# Reading a nanobody interface, one candidate at a time

A methionine on a target helix lay among four side chains of the starting nanobody, at one side of a largely hydrophobic site bordered by charged residues. The target was a metal-dependent transcriptional regulator from Actinomycetota, possibly one domain of the full protein. Nothing here was measured: the structures were computed, and each effect on binding reflects how a structure prediction model judged the interface.

Target sequence: MEERMGAVKGSSPKTSKGTLGKDQFGEYLKHILRLEHVSSPVSTSALSESMKVAPSTVTDMLKRLAGKKLINYVPYHGITLTPEGEKLAVKAIRRHRIVERFLTDMLGFEWHEAHEEALLFENDISDEVERRLYSALNRPKVCPHGYPIPTKVEDVLVEEVTLYSLEPGEQAEVMSVKDDDPEMLRFMASLGIKPGVKVKVEVKDPFKGPMQTMVGKQKRTVGWHLANAVFVKKLR

Starting nanobody: QLQLVESGGGLVQAGGSLRLSCTASGSINVMGWFRQGPGKEREFVAVILKVGGFTYYVDSVKGRFTISRDNAKNTLYLQMNSLKSEDTAVYYCAAFKTGPEIQRYWGKGTRVTVSS

Modelled complex:
């Protein structure tokens, strides 16, 4: 049986008018927005690596996006979003996060499955279906991984403090977690690490060593890689 | 206090069809079907929104099962065609009620047995 209980790939009915058009535009724009926040302008190689798509395929899509005036693309100078491209990127991120919430809250998908499953059909959802899903979910403010469901770019470009950046004795609340590694998400869940949980660093070994961390009421050893995938808000 | 009453289960030969029904005691925005096979965990089958005709199916039933609803009667349906032995399960009607937290309601279930 290929089907995990509630975890298998699903499909939606035919999309109606009011979608973003090509089912790949939104995906590229989301990646460009995220990369632009780290280093602007965005290189074609960074985008190819981020999307795991061959460079020639990326270049073909960039020409199409530039033709639609969604990006500024000049060979050898990299990529930036236009205002219209940025608006559509935010809209695509919003839809993705609403769909993730639907999958976890109503269909019983695990949070480590939600990102990939949402990518399979979110581009087939119209604006009207998105609005109805959002309402049916009681207008959630965050996705399952703790990221805001945005209405503007400022909601996406949030300064992030990692768990690793904390010093011994410091306390924080988990705000969000990196959502693109299902195995890491499964491991975080096994440690009790999820949005809303309180953490306190007790010991921090030098040279990128592990951290002894209270996660809720449980003592955990957290490696530097995982600690850099967990984003927190410092308490005192 | 929302009540869900399923009907339409039974014994059917592989390749056959059944239609399940679920009557709700009130109007609900999101309704769906789940199933639990022998020795397995309950799994998602299909979901439908009250308005707009949006549906979503687990891959294993796509193309064979059709979810629909009659909003005037507060009744949910599952048309199951080309049934396979793997579809043998207790089928549960589900409804999702909006509130401070989303509340999930289950019917008692209706048994579907597919014989070879």
């Amino acid at each position: 049986m290929e089907e995990r209980m509630g975890a298998v790939k699903g499909s939606s009915p035919k999309t109606s008018k009011g979608t973003l058009g090509k089912d790949q535009f939104g995906e590229y724009l989301k990646h460009i927005l995220r990369l632009e926040h780290v280093s602007s302008p965005v290189s074609t190689s960074a985008l190819s690596e981020s999307m795991k798509v061959a460079p020639s395929t990326v270049t073909d899509m960039l020409k199409r996006l530039a033709g639609k005036k969604l990006i500024n693309y000049v060979p050898y100078h990299g990529i930036t979003l236009t205002p219209e491209g940025e608006k559509l990127a935010v809209k695509a991120i919003r839809r993705h996060r609403i769909v993730e919430r639907f999958l976890t809250d109503m269909l019983g998908f695990e949070w480590h499955e939600a990102h990939e499953e949402a990518l399979l059909f979110e581009n087939d959802i119209s604006d009207e279906v998105e609005r109805r899903l959002y309402s049916a979910l009681n207008r959630p403010k965050v996705c399952p991984h703790g990221y805001p469901i945005p209405t503007k770019v400022e909601d996406v470009l949030v300064e992030e403090v990692t768990l690793y950046s904390l010093e011994p004795g410091e306390q924080a609340e988990v705000m969000s977690v990196k959502d693109d590694d299902p195995e890491m998400l499964r491991f975080m869940a096994s440690l009790g690490i999820k949005p809303g949980v309180k953490v306190k660093v007790e010991v921090k070994d030098p040279f990128k060593g592990p951290m002894q961390t209270m996660v809720g009421k449980q003592k955990r050893t957290v490696g530097w890689h995982l600690a850099n995938a967990v984003f927190v808000k410092k308490l005192r | 206090q929302l009540q869900l009453v399923e009907s339409g289960g039974g014994l059917v030969q592989a390749g056959g069809s059944l239609r399940l029904s679920c009557t709700a005691s009130g109007s609900i925005n999101v309704m769906g079907w789940f199933r639990q096979g022998p020795g397995k965990e309950r799994e998602f089958v299909a979901v439908i929104l009250k308005v707009g005709g949006f549906t979503y199916y687990v891959d294993s039933v796509k193309g064979r099962f059709t979810i629909s609803r009659d909003n005037a009667k507060n009744t949910l349906y599952l048309q199951m065609n080309s049934l396979k032995s793997e579809d043998t399960a207790v089928y549960y009607c589900a409804a999702f009620k909006t509130g401070p937290e989303i509340q999930r309601y289950w019917g008692k279930g209706t048994r579907v047995t597919v014989s070879s």

Residues are numbered sequentially along each chain, not by an antibody scheme, and the methionine was target M106. Each candidate was built from the current lead, the best design so far, and compared with it.

## Candidate 1: F to I at position 54

Binder F54 rested against three hydrophobic target residues, F102, F121 and V129. Changing it to isoleucine was predicted to impair binding. In a shifted pose, I54 kept F121 and V129 but no longer reached F102, while the backbone of binder P100 gained a hydrogen bond to target N138. The smaller, branched side chain probably filled this patch less completely than the ring had.

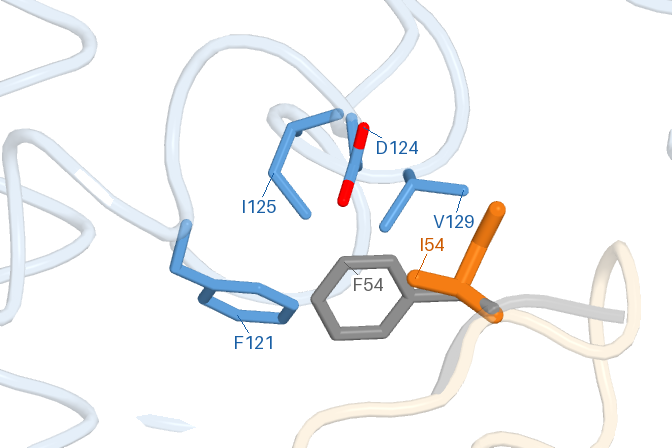
F to I at position 54, with the old side chain in gray laid onto the new pose, the new one in orange, and target F121, D124, I125 and V129 in blue. These views use one predicted model apiece and draw its polar contacts as dashes; only those that persist from model to model count as bonds in the text.

## Candidate 2: F to E at position 54

Glutamate replaced the same ring beside target F102, F121 and V129. The predicted effect was negative, and the starting design remained the current lead. The binder could not be placed reliably, so no new contacts could be read. A likely difficulty was the cost of stripping water from a charged group among nonpolar neighbors.

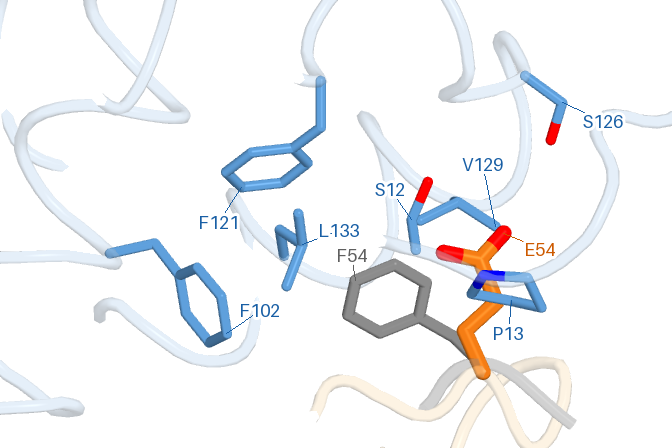
F to E at position 54, laid onto the earlier pose near target F102, F121, V129 and L133.

## Candidate 3: F to S at position 54, F to W at position 96, G to D at position 99

Binder F54 lay on its hydrophobic patch, F96 touched target M106, and the backbone of G99 hydrogen-bonded to target N138. Together, the three substitutions were expected to reduce affinity greatly. No dependable pose emerged. Losing the ring at position 54 plausibly contributed, given the first two candidates, but the effects could not be separated.

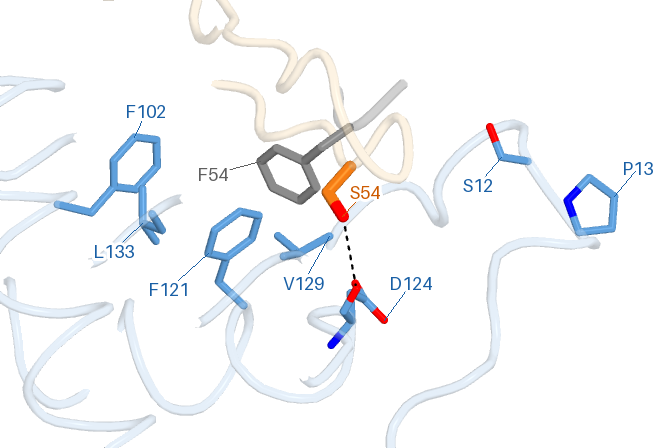
F to S at position 54, with target F102, F121, V129 and L133.

## Candidate 4: V to N at position 30

Binder V30 was one of the side chains around target M106. Asparagine here was predicted to diminish binding. N30 still touched the methionine, but the pose moved: binder L49 left target L133, and binder Y56 lost its hydrogen bond to target E117, although some new packing appeared elsewhere. A polar amide probably suited the methionine less well than valine's methyl groups.

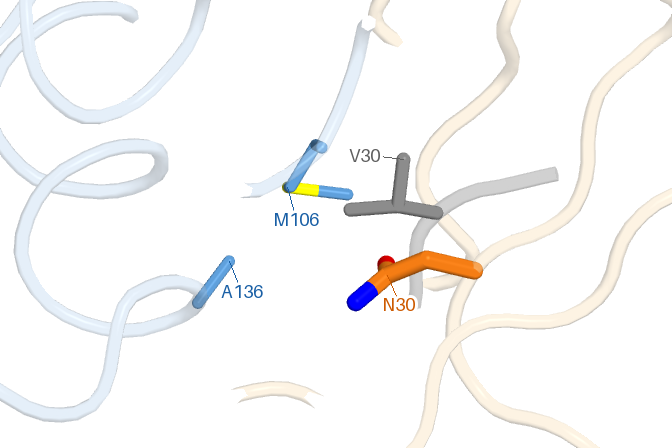
V to N at position 30, with target M106 and A136.

## Candidate 5: N to D at position 29

Binder N29 had no consistent contact with the target, and aspartate offered nearly the same shape with a negative charge. The substitution was expected to enhance affinity, and this candidate became the current lead. D29 formed a salt bridge with target R132. As the pose adjusted, binder K62 met target P13 and the backbone of binder P100 hydrogen-bonded to target N138. Pairing opposite charges, without giving up existing packing at this position, was the likely benefit.

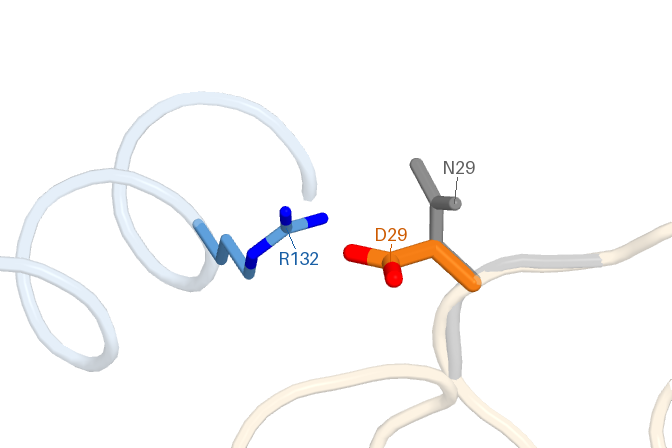
N to D at position 29 beside target R132, with the old binder laid onto the new pose.

## Candidate 6: R to Y at position 104

In the current lead, binder R104 donated a hydrogen bond to the backbone of target D105. Tyrosine left predicted binding about the same and was not kept. In a shifted pose, Y104 hydrogen-bonded to the backbones of target D105 and M106 and leaned on the methionine. Backbone groups do not require a charged partner, which may explain why a neutral side chain could stand in.

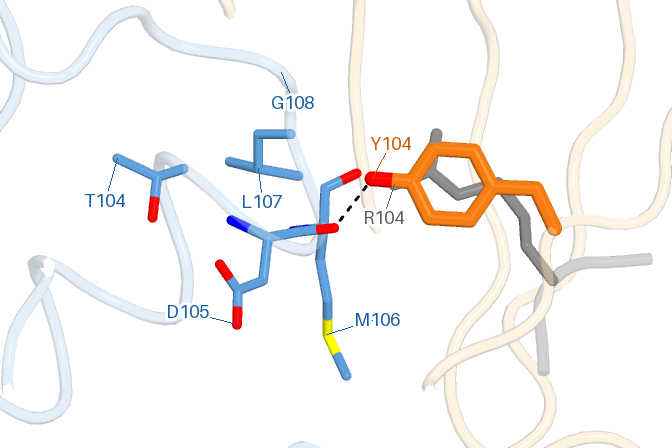
R to Y at position 104, with target T104 through G108.

## Candidate 7: V to Q at position 51, T to Q at position 55, T to A at position 98

Binder V51 lay against target R132, T55 grazed target G10, and T98 touched target N138. The combination was predicted to improve binding, so all three substitutions joined D29 in the current lead.

Q51 kept the packing against R132 and added a hydrogen bond to it. A98 touched target A136 as well as N138, whereas Q55 found no lasting partner. The pose shifted, and binder K62 left target P13. Glutamine's reach and alanine's compact fit were both plausible contributors, but neither was tested alone.

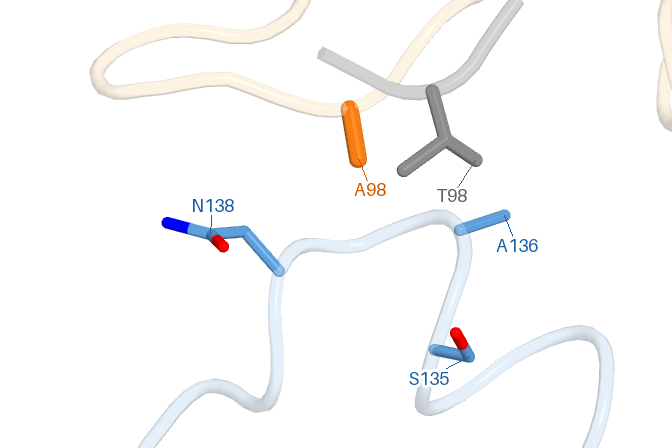
T to A at position 98, with target S135, A136 and N138.

## Candidate 8: L to Y at position 49

Binder L49 nestled against target V129 and L133, one helical turn apart. With tyrosine, the predicted effect was strongly negative. The pose changed, and Y49 lay against target R132 instead of either hydrophobic partner. Its long, rigid ring probably could not fit where leucine had.

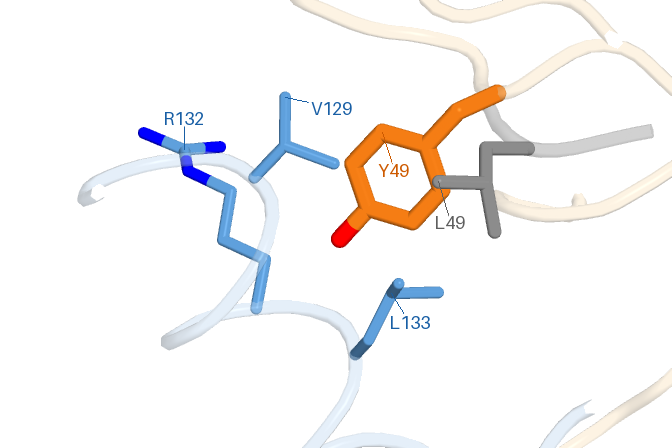
L to Y at position 49, with target V129, R132 and L133.

## Candidate 9: G to L at position 52, Q to W at position 55, Y to G at position 56

Binder G52 only brushed target V129, and Q55 had no regular contact. Binder Y56 touched target L107, E117 and F121, and hydrogen-bonded to E117. Replacing all three was predicted to impair binding severely. The model gave no trustworthy placement. Removing a tyrosine that supplied both packing and a hydrogen bond was a likely cause, though added bulk at the other positions could also have mattered.

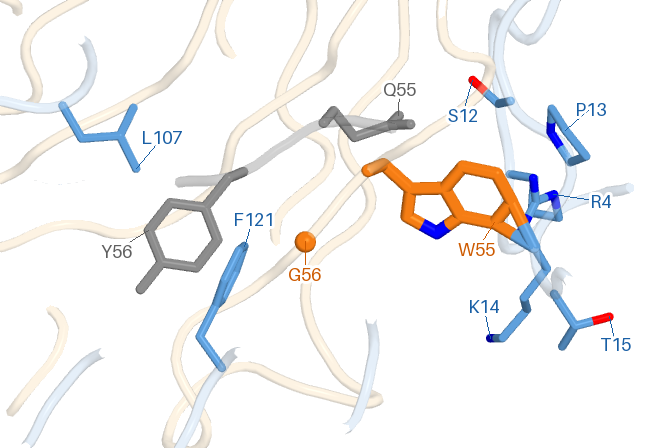
Y to G at position 56 and Q to W at position 55, with target residues including P13, L107 and F121.

## Candidate 10: G to A at position 52

Alanine added a methyl group where binder G52 skimmed target V129. Affinity was expected to stay about level, and glycine was retained. After a shift in pose, A52 made only glancing contact with target E128, V129 and R132. There seemed to be room for the methyl, but little for it to gain.

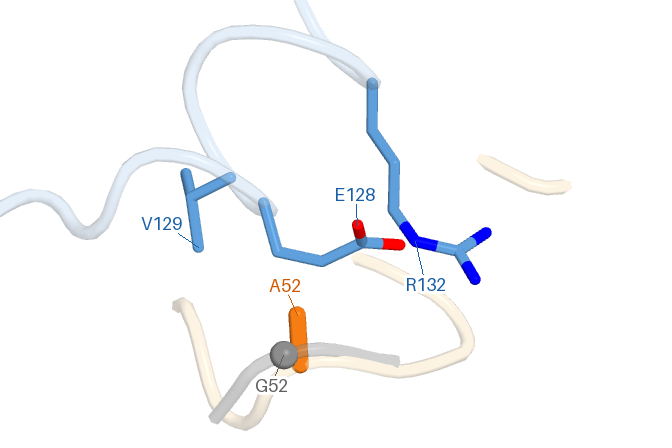
G to A at position 52, with target E128, V129 and R132.

## Candidate 11: I to S at position 28

Binder I28, next to D29, had no persistent target contact. Small, polar serine was predicted to boost binding and was carried into the current lead. S28 had no regular partner either, although the pose shifted and binder I102 gained contact with target D105. The contacts did not clearly explain the result; an indirect effect on the loop carrying D29 and V30 was one possibility.

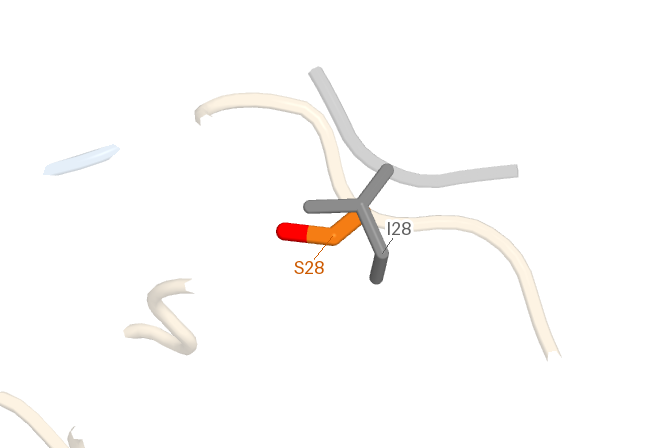
I to S at position 28, with no target residue near enough to be drawn.

## Candidate 12: F to Y at position 54

Binder F54 now touched target F102, F121, I125 and V129. Tyrosine added just a hydroxyl group, and it was expected to reduce affinity sharply. In the altered pose, Y54 kept only V129, and binder I102 lost target D105. The patch probably had neither room nor a polar partner for the hydroxyl. Alongside the isoleucine and glutamate results, this suggested a preference for a wholly nonpolar ring.

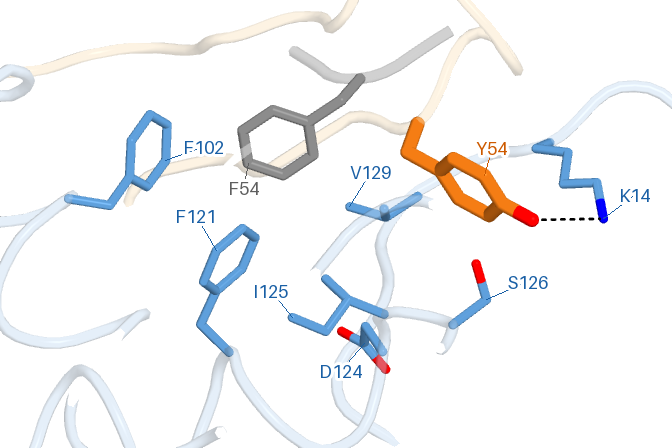
F to Y at position 54, with target F102, F121, I125 and V129.

## Candidate 13: G to N at position 99

Binder G99 made only light contact with target N138. The predicted effect of asparagine was neutral, leaving the current lead in place. N99 had no stable target contact; the backbone of binder P100 gained a hydrogen bond to N138, while binder I102 lost target D105. The added side chain apparently contributed little.

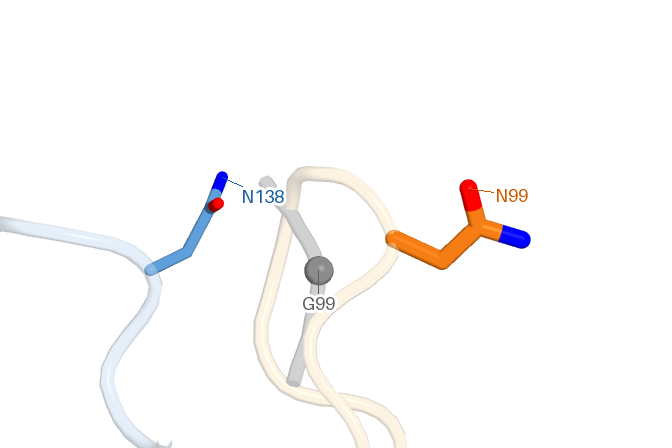
G to N at position 99, with target N138.

## Candidate 14: V to N at position 30, Q to R at position 55, F to W at position 96

Binder V30 and F96 both pressed on target M106, while Q55 grazed target M5. This set was predicted to diminish binding greatly. N30 and W96 still touched M106, and R55 had no consistent partner. However, binder I102 lost target D105 and M106, and binder F44 lost target F109. Disturbed packing around the methionine was a reasonable explanation, consistent with candidate 4, though no single substitution could take all the blame.

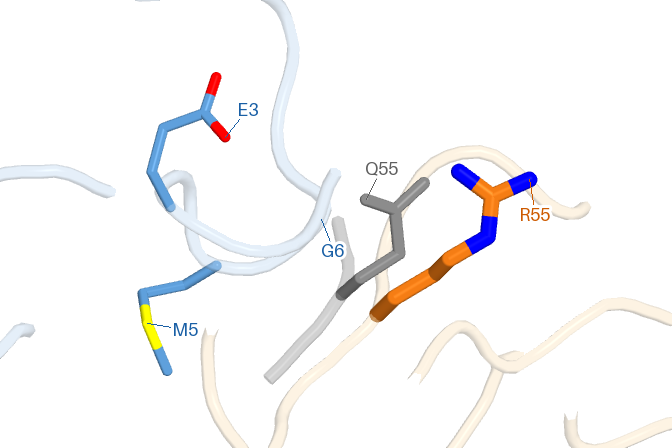
Q to R at position 55, with target E3, M5 and G6.

## Candidate 15: F to W at position 96

This time only binder F96, lying against target M106, was enlarged. Predicted binding hardly changed, and phenylalanine stayed. W96 kept the methionine contact in a shifted pose. Binder P100 gained a backbone hydrogen bond to target N138, while binder F44, I102 and R104 lost their respective contacts with target F109, M106 and D105. Since tryptophan alone was tolerated, the large drop in candidate 14 probably required one or both of its other substitutions.

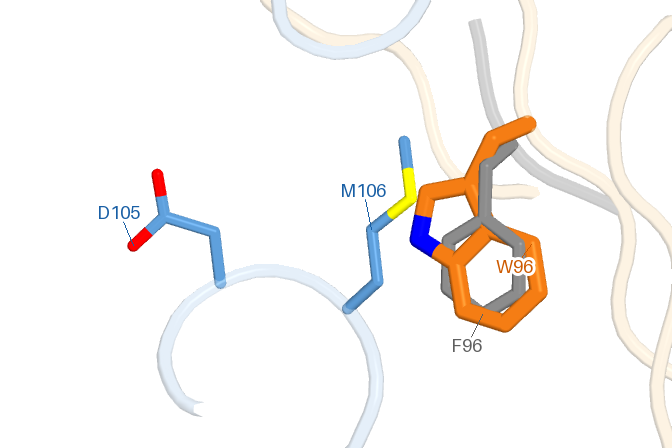
F to W at position 96 near target D105 and M106, with the old binder laid onto the new pose.

## Candidate 16: I to S at position 102

Binder I102 spanned target D105, M106 and L137. Serine was predicted to impair binding by a wide margin. S102 held none of those contacts, the pose moved, and binder F44 lost target F109. Binder R104 gained packing and a backbone hydrogen bond at target M106, but these apparently could not replace isoleucine's hydrophobic bulk.

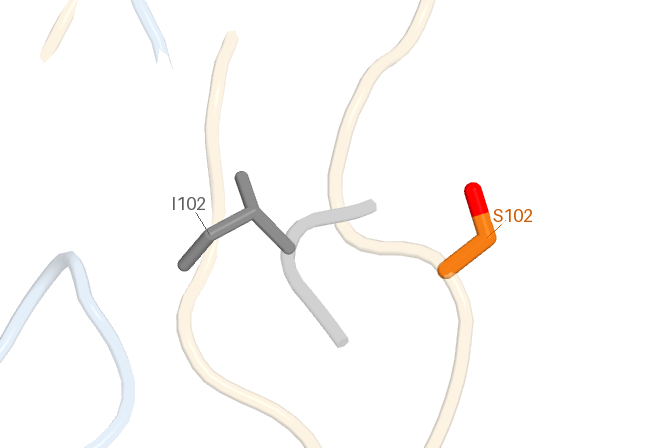
I to S at position 102, with the old binder laid onto the new pose and no target residue within drawing range.

## Candidate 17: L to E at position 49

Binder L49 sat against target L133, and glutamate put a negative charge in its place. A large reduction in affinity was expected. E49 formed a salt bridge with target R132 but gave up L133. In the shifted pose, binder Q51 lost its hydrogen bond to R132, and binder F44 and I102 lost target F109 and M106, respectively. As with tyrosine here, reaching the arginine seemed a poor trade for leucine's nonpolar fit.

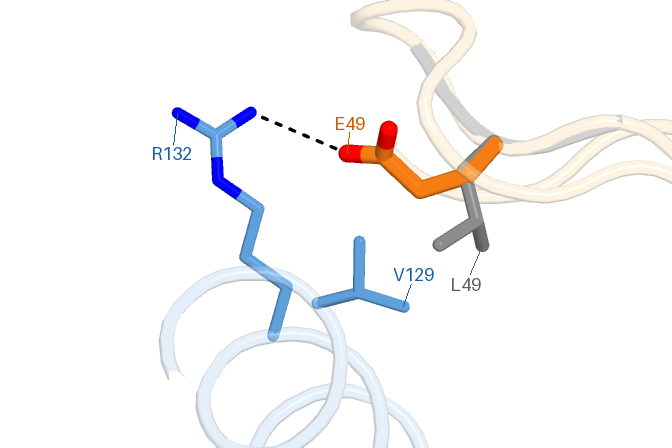
L to E at position 49 near target V129 and R132, with the old binder laid onto the new pose.

## The final design

Candidate 11 was the best overall, with predicted binding far better than the start and a confidently modelled interface. It carried I to S at position 28, N to D at position 29, V to Q at position 51, T to Q at position 55 and T to A at position 98.

Final nanobody: QLQLVESGGGLVQAGGSLRLSCTASGSSDVMGWFRQGPGKEREFVAVILKQGGFQYYVDSVKGRFTISRDNAKNTLYLQMNSLKSEDTAVYYCAAFKAGPEIQRYWGKGTRVTVSS

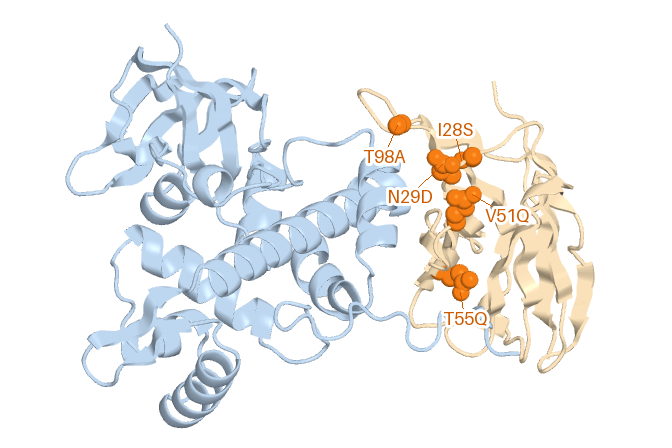
The whole final complex, with the target in pale blue, the binder in pale orange and the side chains that differ from the start as orange spheres.

## What this target wants from a binder

The predictions favored a closely fitted hydrophobic core: phenylalanine at binder position 54 against target F102, F121, I125 and V129, leucine at 49 against target L133, and isoleucine at 102 against target M106 and L137. Valine at 30 and either phenylalanine or tryptophan at 96 suited the methionine. Binder Y56 combined packing with a hydrogen bond to target E117, although it was never changed alone. Binder F34, F44 and V47 covered target L107 and went untested.

Around that core, the predictions favored aspartate at binder position 29 to pair with target R132, and serine at 28 for unclear reasons. Glutamines at 51 and 55 and alanine at 98 were favored as a group. The single substitutions at 52, 99 and 104 made little difference.

The predictions argued against shrinking the ring at 54, putting a bulky ring at 49, or introducing polar groups at 30, 49, 54 or 102. They favored a salt bridge made from a previously idle position, but not one made at the expense of hydrophobic packing.